Stepwise edits to a minibinder against a DUF3562 domain-containing protein

The starting design was a helical minibinder of 67 residues that laid its first two helices against a helical face of the target, a DUF3562 domain-containing protein. All structures and binding outcomes here were computed, and none was tested by experiment.

Starting design: SEYMIRRFVIRVMFRLGPRLKIREDEYEELYNIGLRIARENVRKYSLSEVAELIEERFKMILKALRQ

Target: MTYEEYLDEVTTLMTEKFDLSDADAIKYVMRAQAEDFFTLHDDIPAMRTQERAEQDALTIYGQRNKSRGHTPPSRSRPVRK

Computed backbone of the complex, before any changes:
């Protein structure tokens, strides 16, 4: 499937699994896109599978509130040894 | 069908979002406008032509919002 078809499939799964409106599901998937969640999916067509789309829908929904807080997504950074 | 129209417009949104730098708070309104354009035009034009109509309308709206 194409990249846009993959994102549409993730969106569709989110509306179905989490009882979201189209607008809300679009919002979450577009946010993930803006945060580079789909960079490997865009680069590697083999990652655009139905099984991965189902997992991505779960991941994006589970993380929907983390990127809106004032706290960065990850605060663990390697310090020089 | 309405389902096909929804899927088509959602795919257009994912294509245009990064290119037009559509903001998160603009997605719902633009999606609904895209649905209206598609419903009005899919019997008259190809999906490729309808996608162009949607893109041009979004460009006009975003230009107006950002002035």

On the binder's first helix, Arg6, Arg7, Arg11 and Arg15 faced acidic target residues, while Ile10 and Phe14 lay between two target helices. From the binder's second helix, Tyr27 and Tyr31 rested on target Ile26, and Glu24 paired with target Arg31. Each step edited the best design so far, and only improvements were carried forward.

Step 1 made the edit F14Q. Binder Phe14 had nestled among target Leu7, Asp8, Thr11, Val29 and Met30. Carrying F14Q, the modelled complex appeared far less stable than the starting one. The binder could not be placed reliably, probably because a polar amide is a poor substitute for an aromatic ring in a largely hydrophobic pocket.

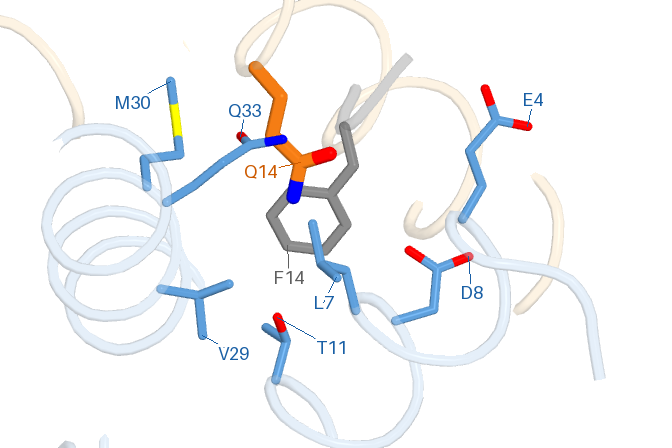
F14Q near target Leu7, Val29 and Met30, with the old side chain in gray, the new one in orange and target residues in blue. The close-ups each come from a single predicted structure, whose polar contacts are dashed; the text counts only contacts that most of the models share.

Step 2 tried R7M. Binder Arg7 had formed a salt bridge with target Asp8 and a hydrogen bond with target Thr12. By prediction, R7M likely made a looser binder than the best design so far. No dependable pose emerged. Methionine is long but lacks the charge and hydrogen-bond donors for either interaction, which may explain the loss.

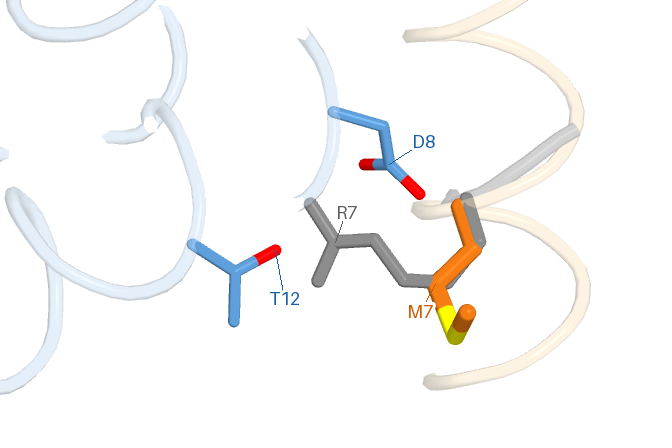
R7M beside target Asp8 and Thr12.

Step 3 combined R6P and I10Q. Binder Arg6 had paired with target Asp22, and Ile10 had touched target Asp8, Thr11 and Ile26. As a result of these edits, predicted affinity was lost. The binding geometry became uncertain. Proline removes a charge and may disturb the helix, and glutamine offers less hydrophobic surface, so either edit could have been responsible.

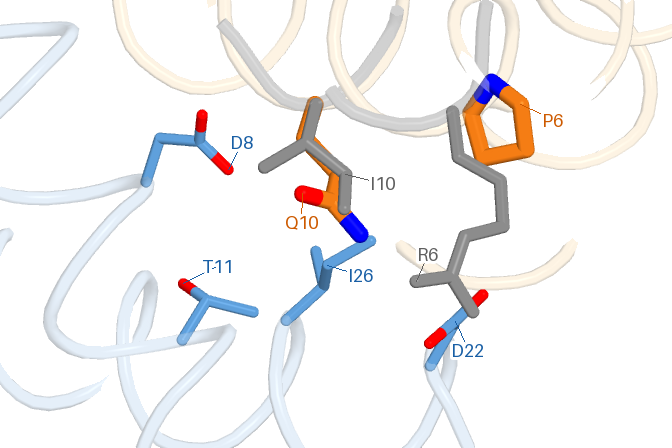
R6P and I10Q with target Asp8, Thr11, Asp22 and Ile26.

Step 4 introduced F14R, replacing the ring that lay against target Leu7, Val29 and Met30. Under F14R, computed binding was severely impaired. The model settled on no clear placement. Although target acids lie nearby, the pocket itself probably accommodates a charged group poorly.

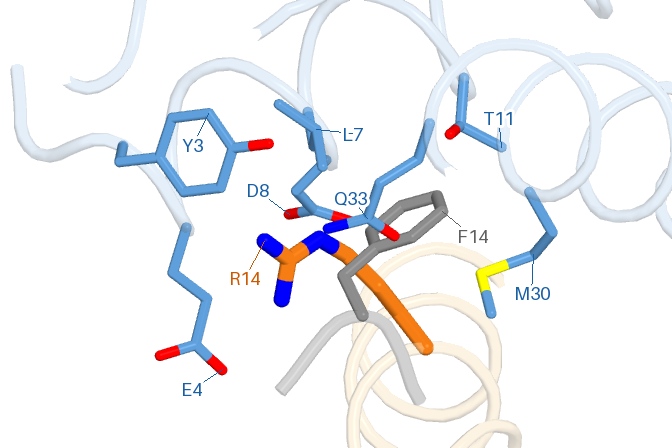
F14R among target Glu4, Leu7, Asp8 and Met30.

Step 5 looked at R7E with F14E, changing both the arginine paired with target Asp8 and the ring in the pocket. The predicted call was greatly reduced binding. New contacts could not be assigned. The added carboxylates may have been repelled by target Glu4 and Asp8, on top of the loss of the original interactions.

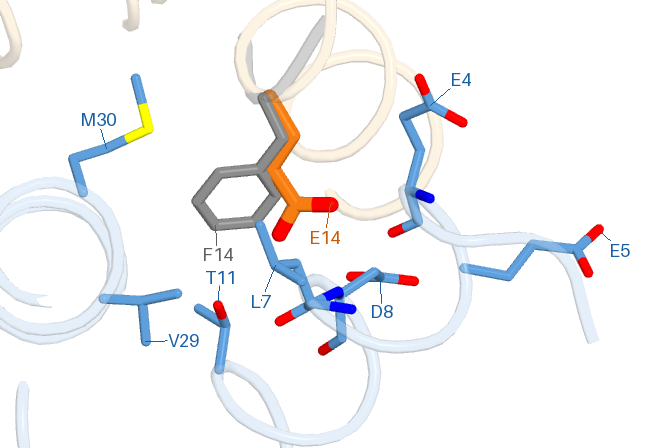
F14E, with the variant laid onto the earlier design's pose, near target Glu4, Leu7, Asp8 and Met30.

Step 6 paired M4E with G17A on the first helix. Binder Met4 had no lasting contact with the target, and Gly17 only grazed target Met30. Against the best design so far, the predicted advantage went to the unedited design. Ala17 rested on Met30 and Glu4 of the binder found no partner, while Arg7 left target Thr12 and gained a salt bridge to target Glu9. Crowding by the new methyl or extra negative charge could have been the cause, but the contacts did not settle it.

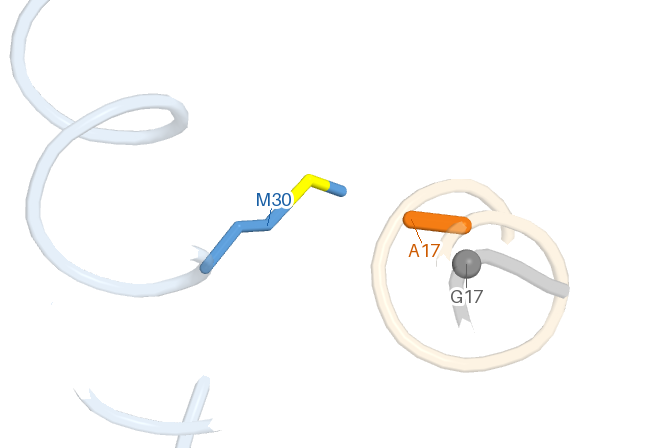
G17A next to target Met30.

Step 7 made R7E and I10E. Both original residues had touched target Asp8, with Arg7 also reaching target Thr12, and Ile10 target Thr11 and Ile26. Carrying these edits, the modelled complex appeared much less stable than the best design so far. It had no trustworthy pose, plausibly because two more acids now faced Asp8.

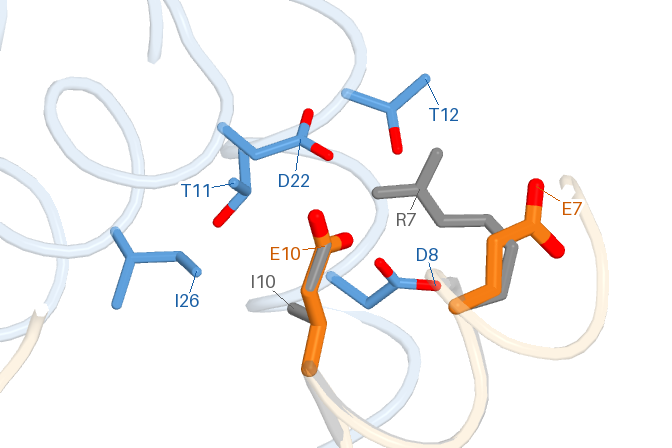
R7E and I10E, laid onto the earlier design's pose, with target Asp8, Thr12, Asp22 and Ile26.

Step 8 joined R6N to F14L, altering the partner of target Asp22 and the ring beside target Leu7 and Met30. The pair was predicted to make a far looser binder. Its position on the target was unresolved. Leucine may be too small to fill the pocket, although the simultaneous loss of the Arg6 salt bridge prevented a verdict on leucine alone.

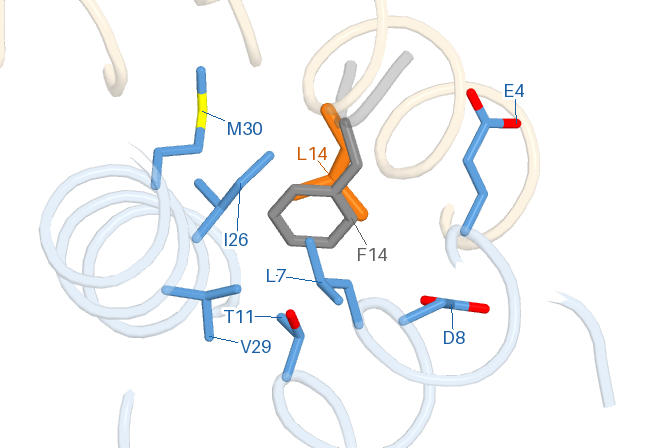
F14L among target Leu7, Ile26, Val29 and Met30.

Step 9 tested Y3L near the start of the first helix, where Tyr3 had only brushed target Thr12. As a result of Y3L, predicted affinity was neither gained nor lost, and the edit was not kept. Leu3 made no persistent contact, and binder Arg7 traded its hydrogen bond to Thr12 for a salt bridge to target Glu9. The tyrosine apparently contributed little.

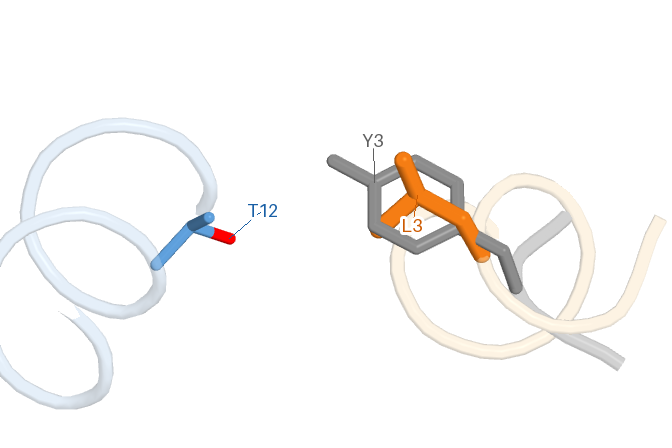
Y3L near target Thr12.

Step 10 applied F14E alone, at the ring enclosed by target Leu7, Asp8, Thr11, Val29 and Met30. Under this edit, predicted binding was badly impaired. No credible pose was found, and the edit evidently did not need R7E to do harm. Burying a carboxylate among hydrophobic side chains and next to Asp8 is likely to be costly.

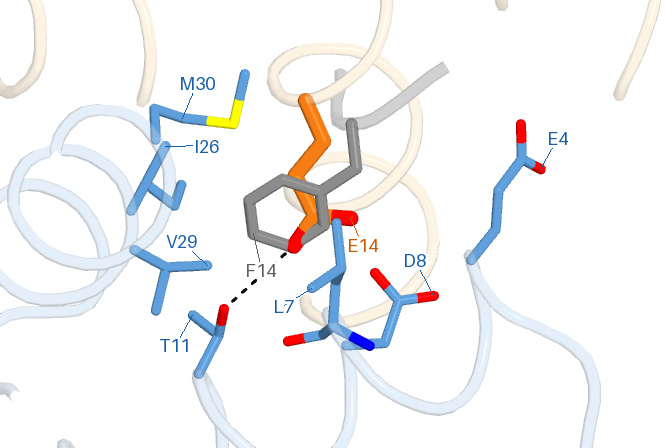
F14E with target Leu7, Asp8, Val29 and Met30.

Step 11 looked at R6N with R7N, replacing the arginines that bridged to target Asp22 and Asp8. The prediction was reduced binding. The binder's placement was again uncertain. Short, neutral asparagines probably could not replace those charge pairs, though the share of each edit was unknown.

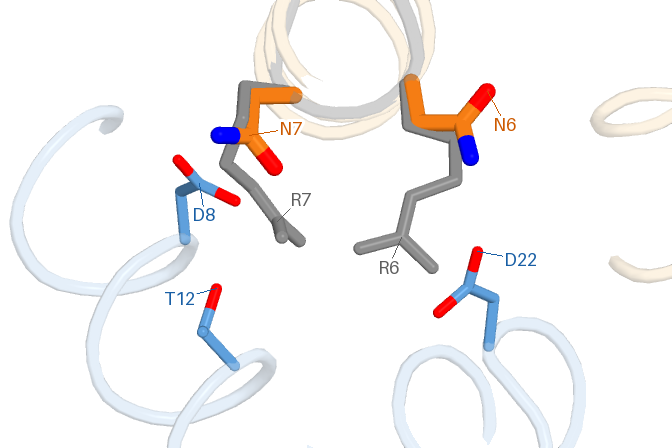
R6N and R7N, laid onto the earlier design's pose, with target Asp8, Thr12 and Asp22.

Step 12 made E49F on the binder's third helix, where Glu49 had no regular contact with the target. Against the best design so far, predicted binding was a tie, and the edit was dropped. Phe49 did not engage the target either, presumably being too far from the interface to matter.

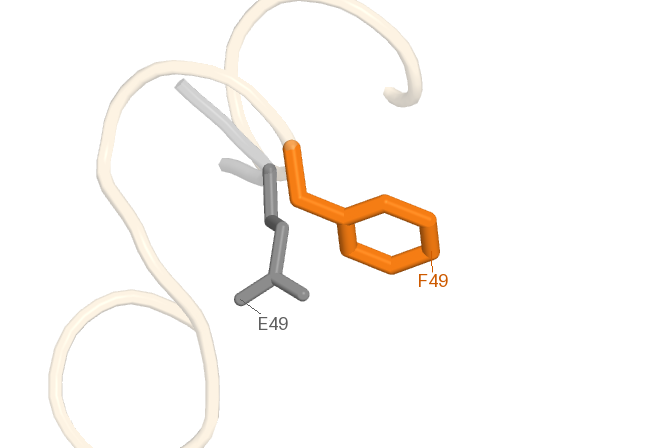
E49F, with no target residue close enough to be drawn.

Step 13 introduced R11P in the first helix. Binder Arg11 had lain against target Glu4, Glu5 and Asp8, forming a salt bridge with the last. Carrying R11P, the modelled complex appeared more stable, and the variant became the best design so far. Pro11 touched Glu4 and Asp8, and binder Phe14 gained contact with target Ile26. A small shift may have seated the ring better, but proline usually strains a helix and a salt bridge was lost, so the contacts explained the gain only in part.

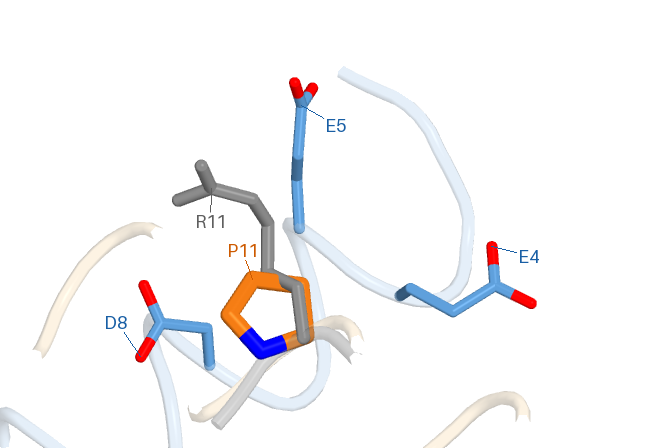
R11P beside target Glu4, Glu5 and Asp8.

Step 14 added I10R and A64E to that design. Binder Ile10 had rested on target Asp8, Thr11 and Ile26, while Ala64, on the third helix, was outside the interface. The pair likely made a far tighter binder, according to the prediction, and both edits were carried forward. Arg10 kept the isoleucine's contacts, formed salt bridges with target Asp8 and Asp22, and hydrogen-bonded to target Thr12 and the Asp8 backbone. Binder Met13 now met target Met30, and Phe14 gained a backbone hydrogen bond with target Gln33, though some contacts went, including the bond from Arg7 to Thr12. Since Glu64 stayed clear of the target, Arg10 was the likelier cause, with a hydrocarbon stem for packing and a charged tip for the acids, but neither edit was tested alone.

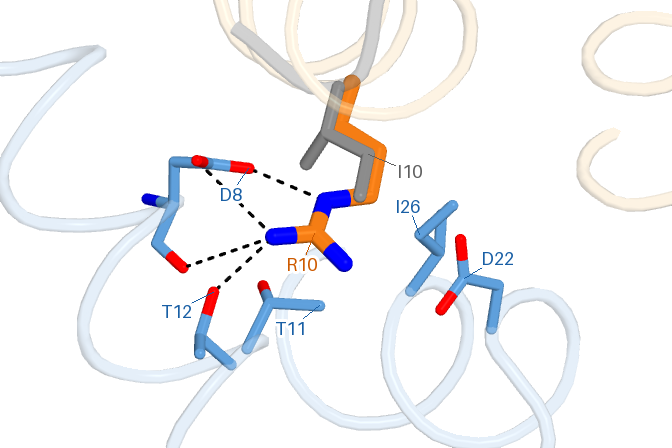
I10R with target Asp8, Thr11, Thr12, Asp22 and Ile26.

Step 15 tried P11R, restoring arginine where Pro11 now touched only target Asp8. Under P11R, predicted binding was preserved, so proline stayed. Arg11 reached target Glu4, Glu5 and Asp8 without its earlier salt bridge, and binder Phe14 lost contact with target Ile26. The benefit of proline seemed to depend on context, perhaps fading once Arg10 held this region.

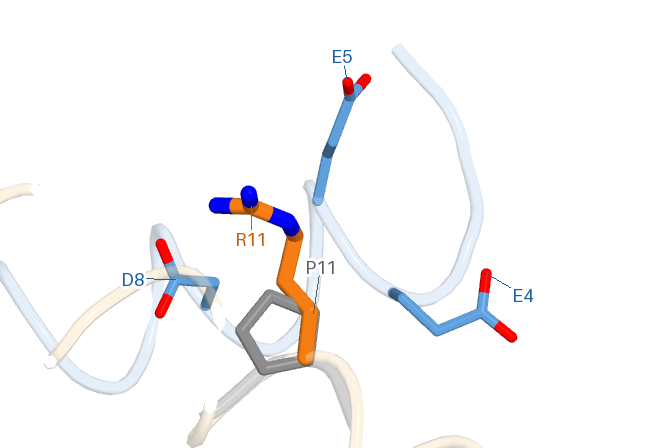
P11R beside target Glu4, Glu5 and Asp8.

Step 16 made E24N on the second helix. Binder Glu24 had lain along target Lys27 and Arg31, with a salt bridge to the latter. As a result of E24N, much predicted affinity was lost. Asn24 scarcely reached either residue, and binder Tyr27 let go of target Met30 and bonded to the backbone of target Ala23. Removing the charge probably loosened an anchor for this helix.

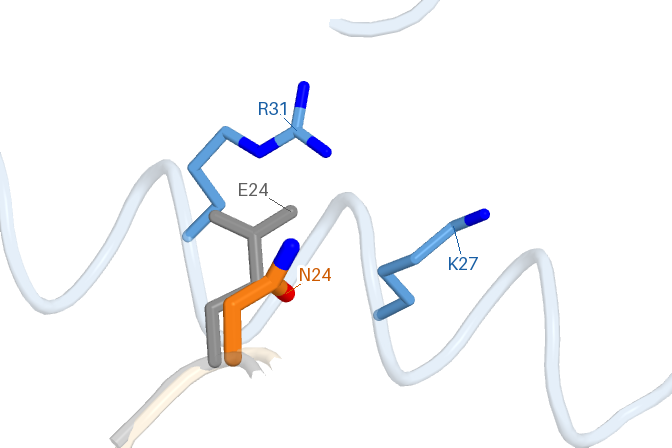
E24N near target Lys27 and Arg31.

Step 17 looked at E24D, shortening the same partner of target Lys27 and Arg31 by one carbon. The predicted call was sharply reduced binding. Asp24 kept the salt bridge but no longer lay along either side chain, and binder Arg10 and Tyr27 lost their hydrogen bonds to the target backbone. Charge alone thus seemed insufficient without the reach of glutamate, which asparagine also lacks.

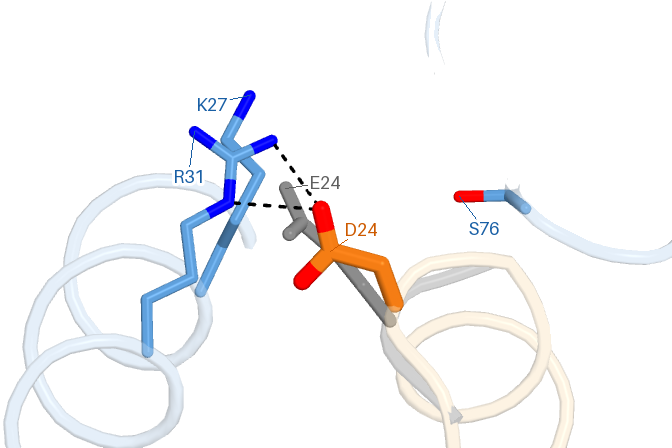
E24D, with the old binder laid onto the new pose, near target Lys27, Arg31 and Ser76.

Step 18 tested G17I, where binder Gly17 had just skimmed target Met30. Against the best design so far, the predicted advantage lay heavily with the unedited design. Ile17 pressed on Met30, but binder Met13 lost its contact there and Arg10 lost its bond to the backbone of target Asp8. New contacts from binder Arg7, Pro11 and Phe14 did not compensate. Added bulk may have wedged the helices apart, which would also fit the milder loss with the pair containing G17A.

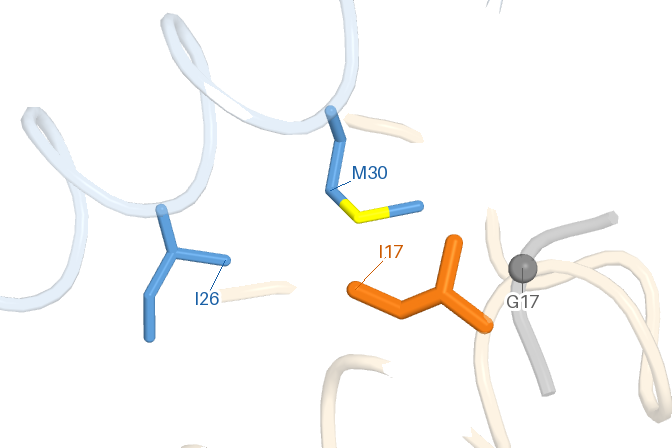
G17I beside target Ile26 and Met30.

The best design overall came from step 14 and carried I10R, R11P and A64E. It was predicted to bind far better than the starting design, with a confidently modelled interface.

Final design: SEYMIRRFVRPVMFRLGPRLKIREDEYEELYNIGLRIARENVRKYSLSEVAELIEERFKMILKELRQ

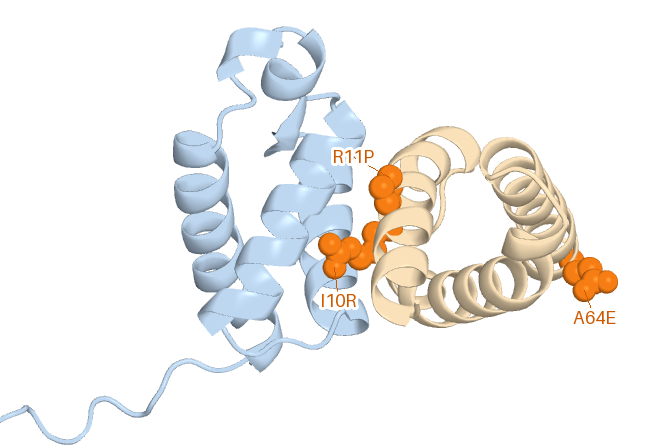
The whole final complex, with the target in pale blue, the binder in pale orange and the side chains changed by I10R, R11P and A64E as orange spheres.

Taken together, the predictions favored a binder with a hydrophobic center and complementary charges on either side. At the center was binder Phe14, in the pocket of target Leu7, Ile26, Val29 and Met30, and every variant that replaced it fared far worse. Target Asp8 and Asp22 were best met by arginines at binder positions 6, 7 and 10, although only position 7 was edited in isolation. Target Lys27 and Arg31 called for both the charge and the length of glutamate at binder position 24. Binder Tyr27 and Tyr31 also lined the interface but were never varied.

Binder position 17 did best as glycine, position 11 accepted proline or arginine in the final design, and positions 3 and 49 tolerated the one edit each received. The predictions argued against polar or charged residues at binder position 14, acidic or neutral replacements for the arginines at 6 and 7, a shorter side chain at 24, and bulk at 17.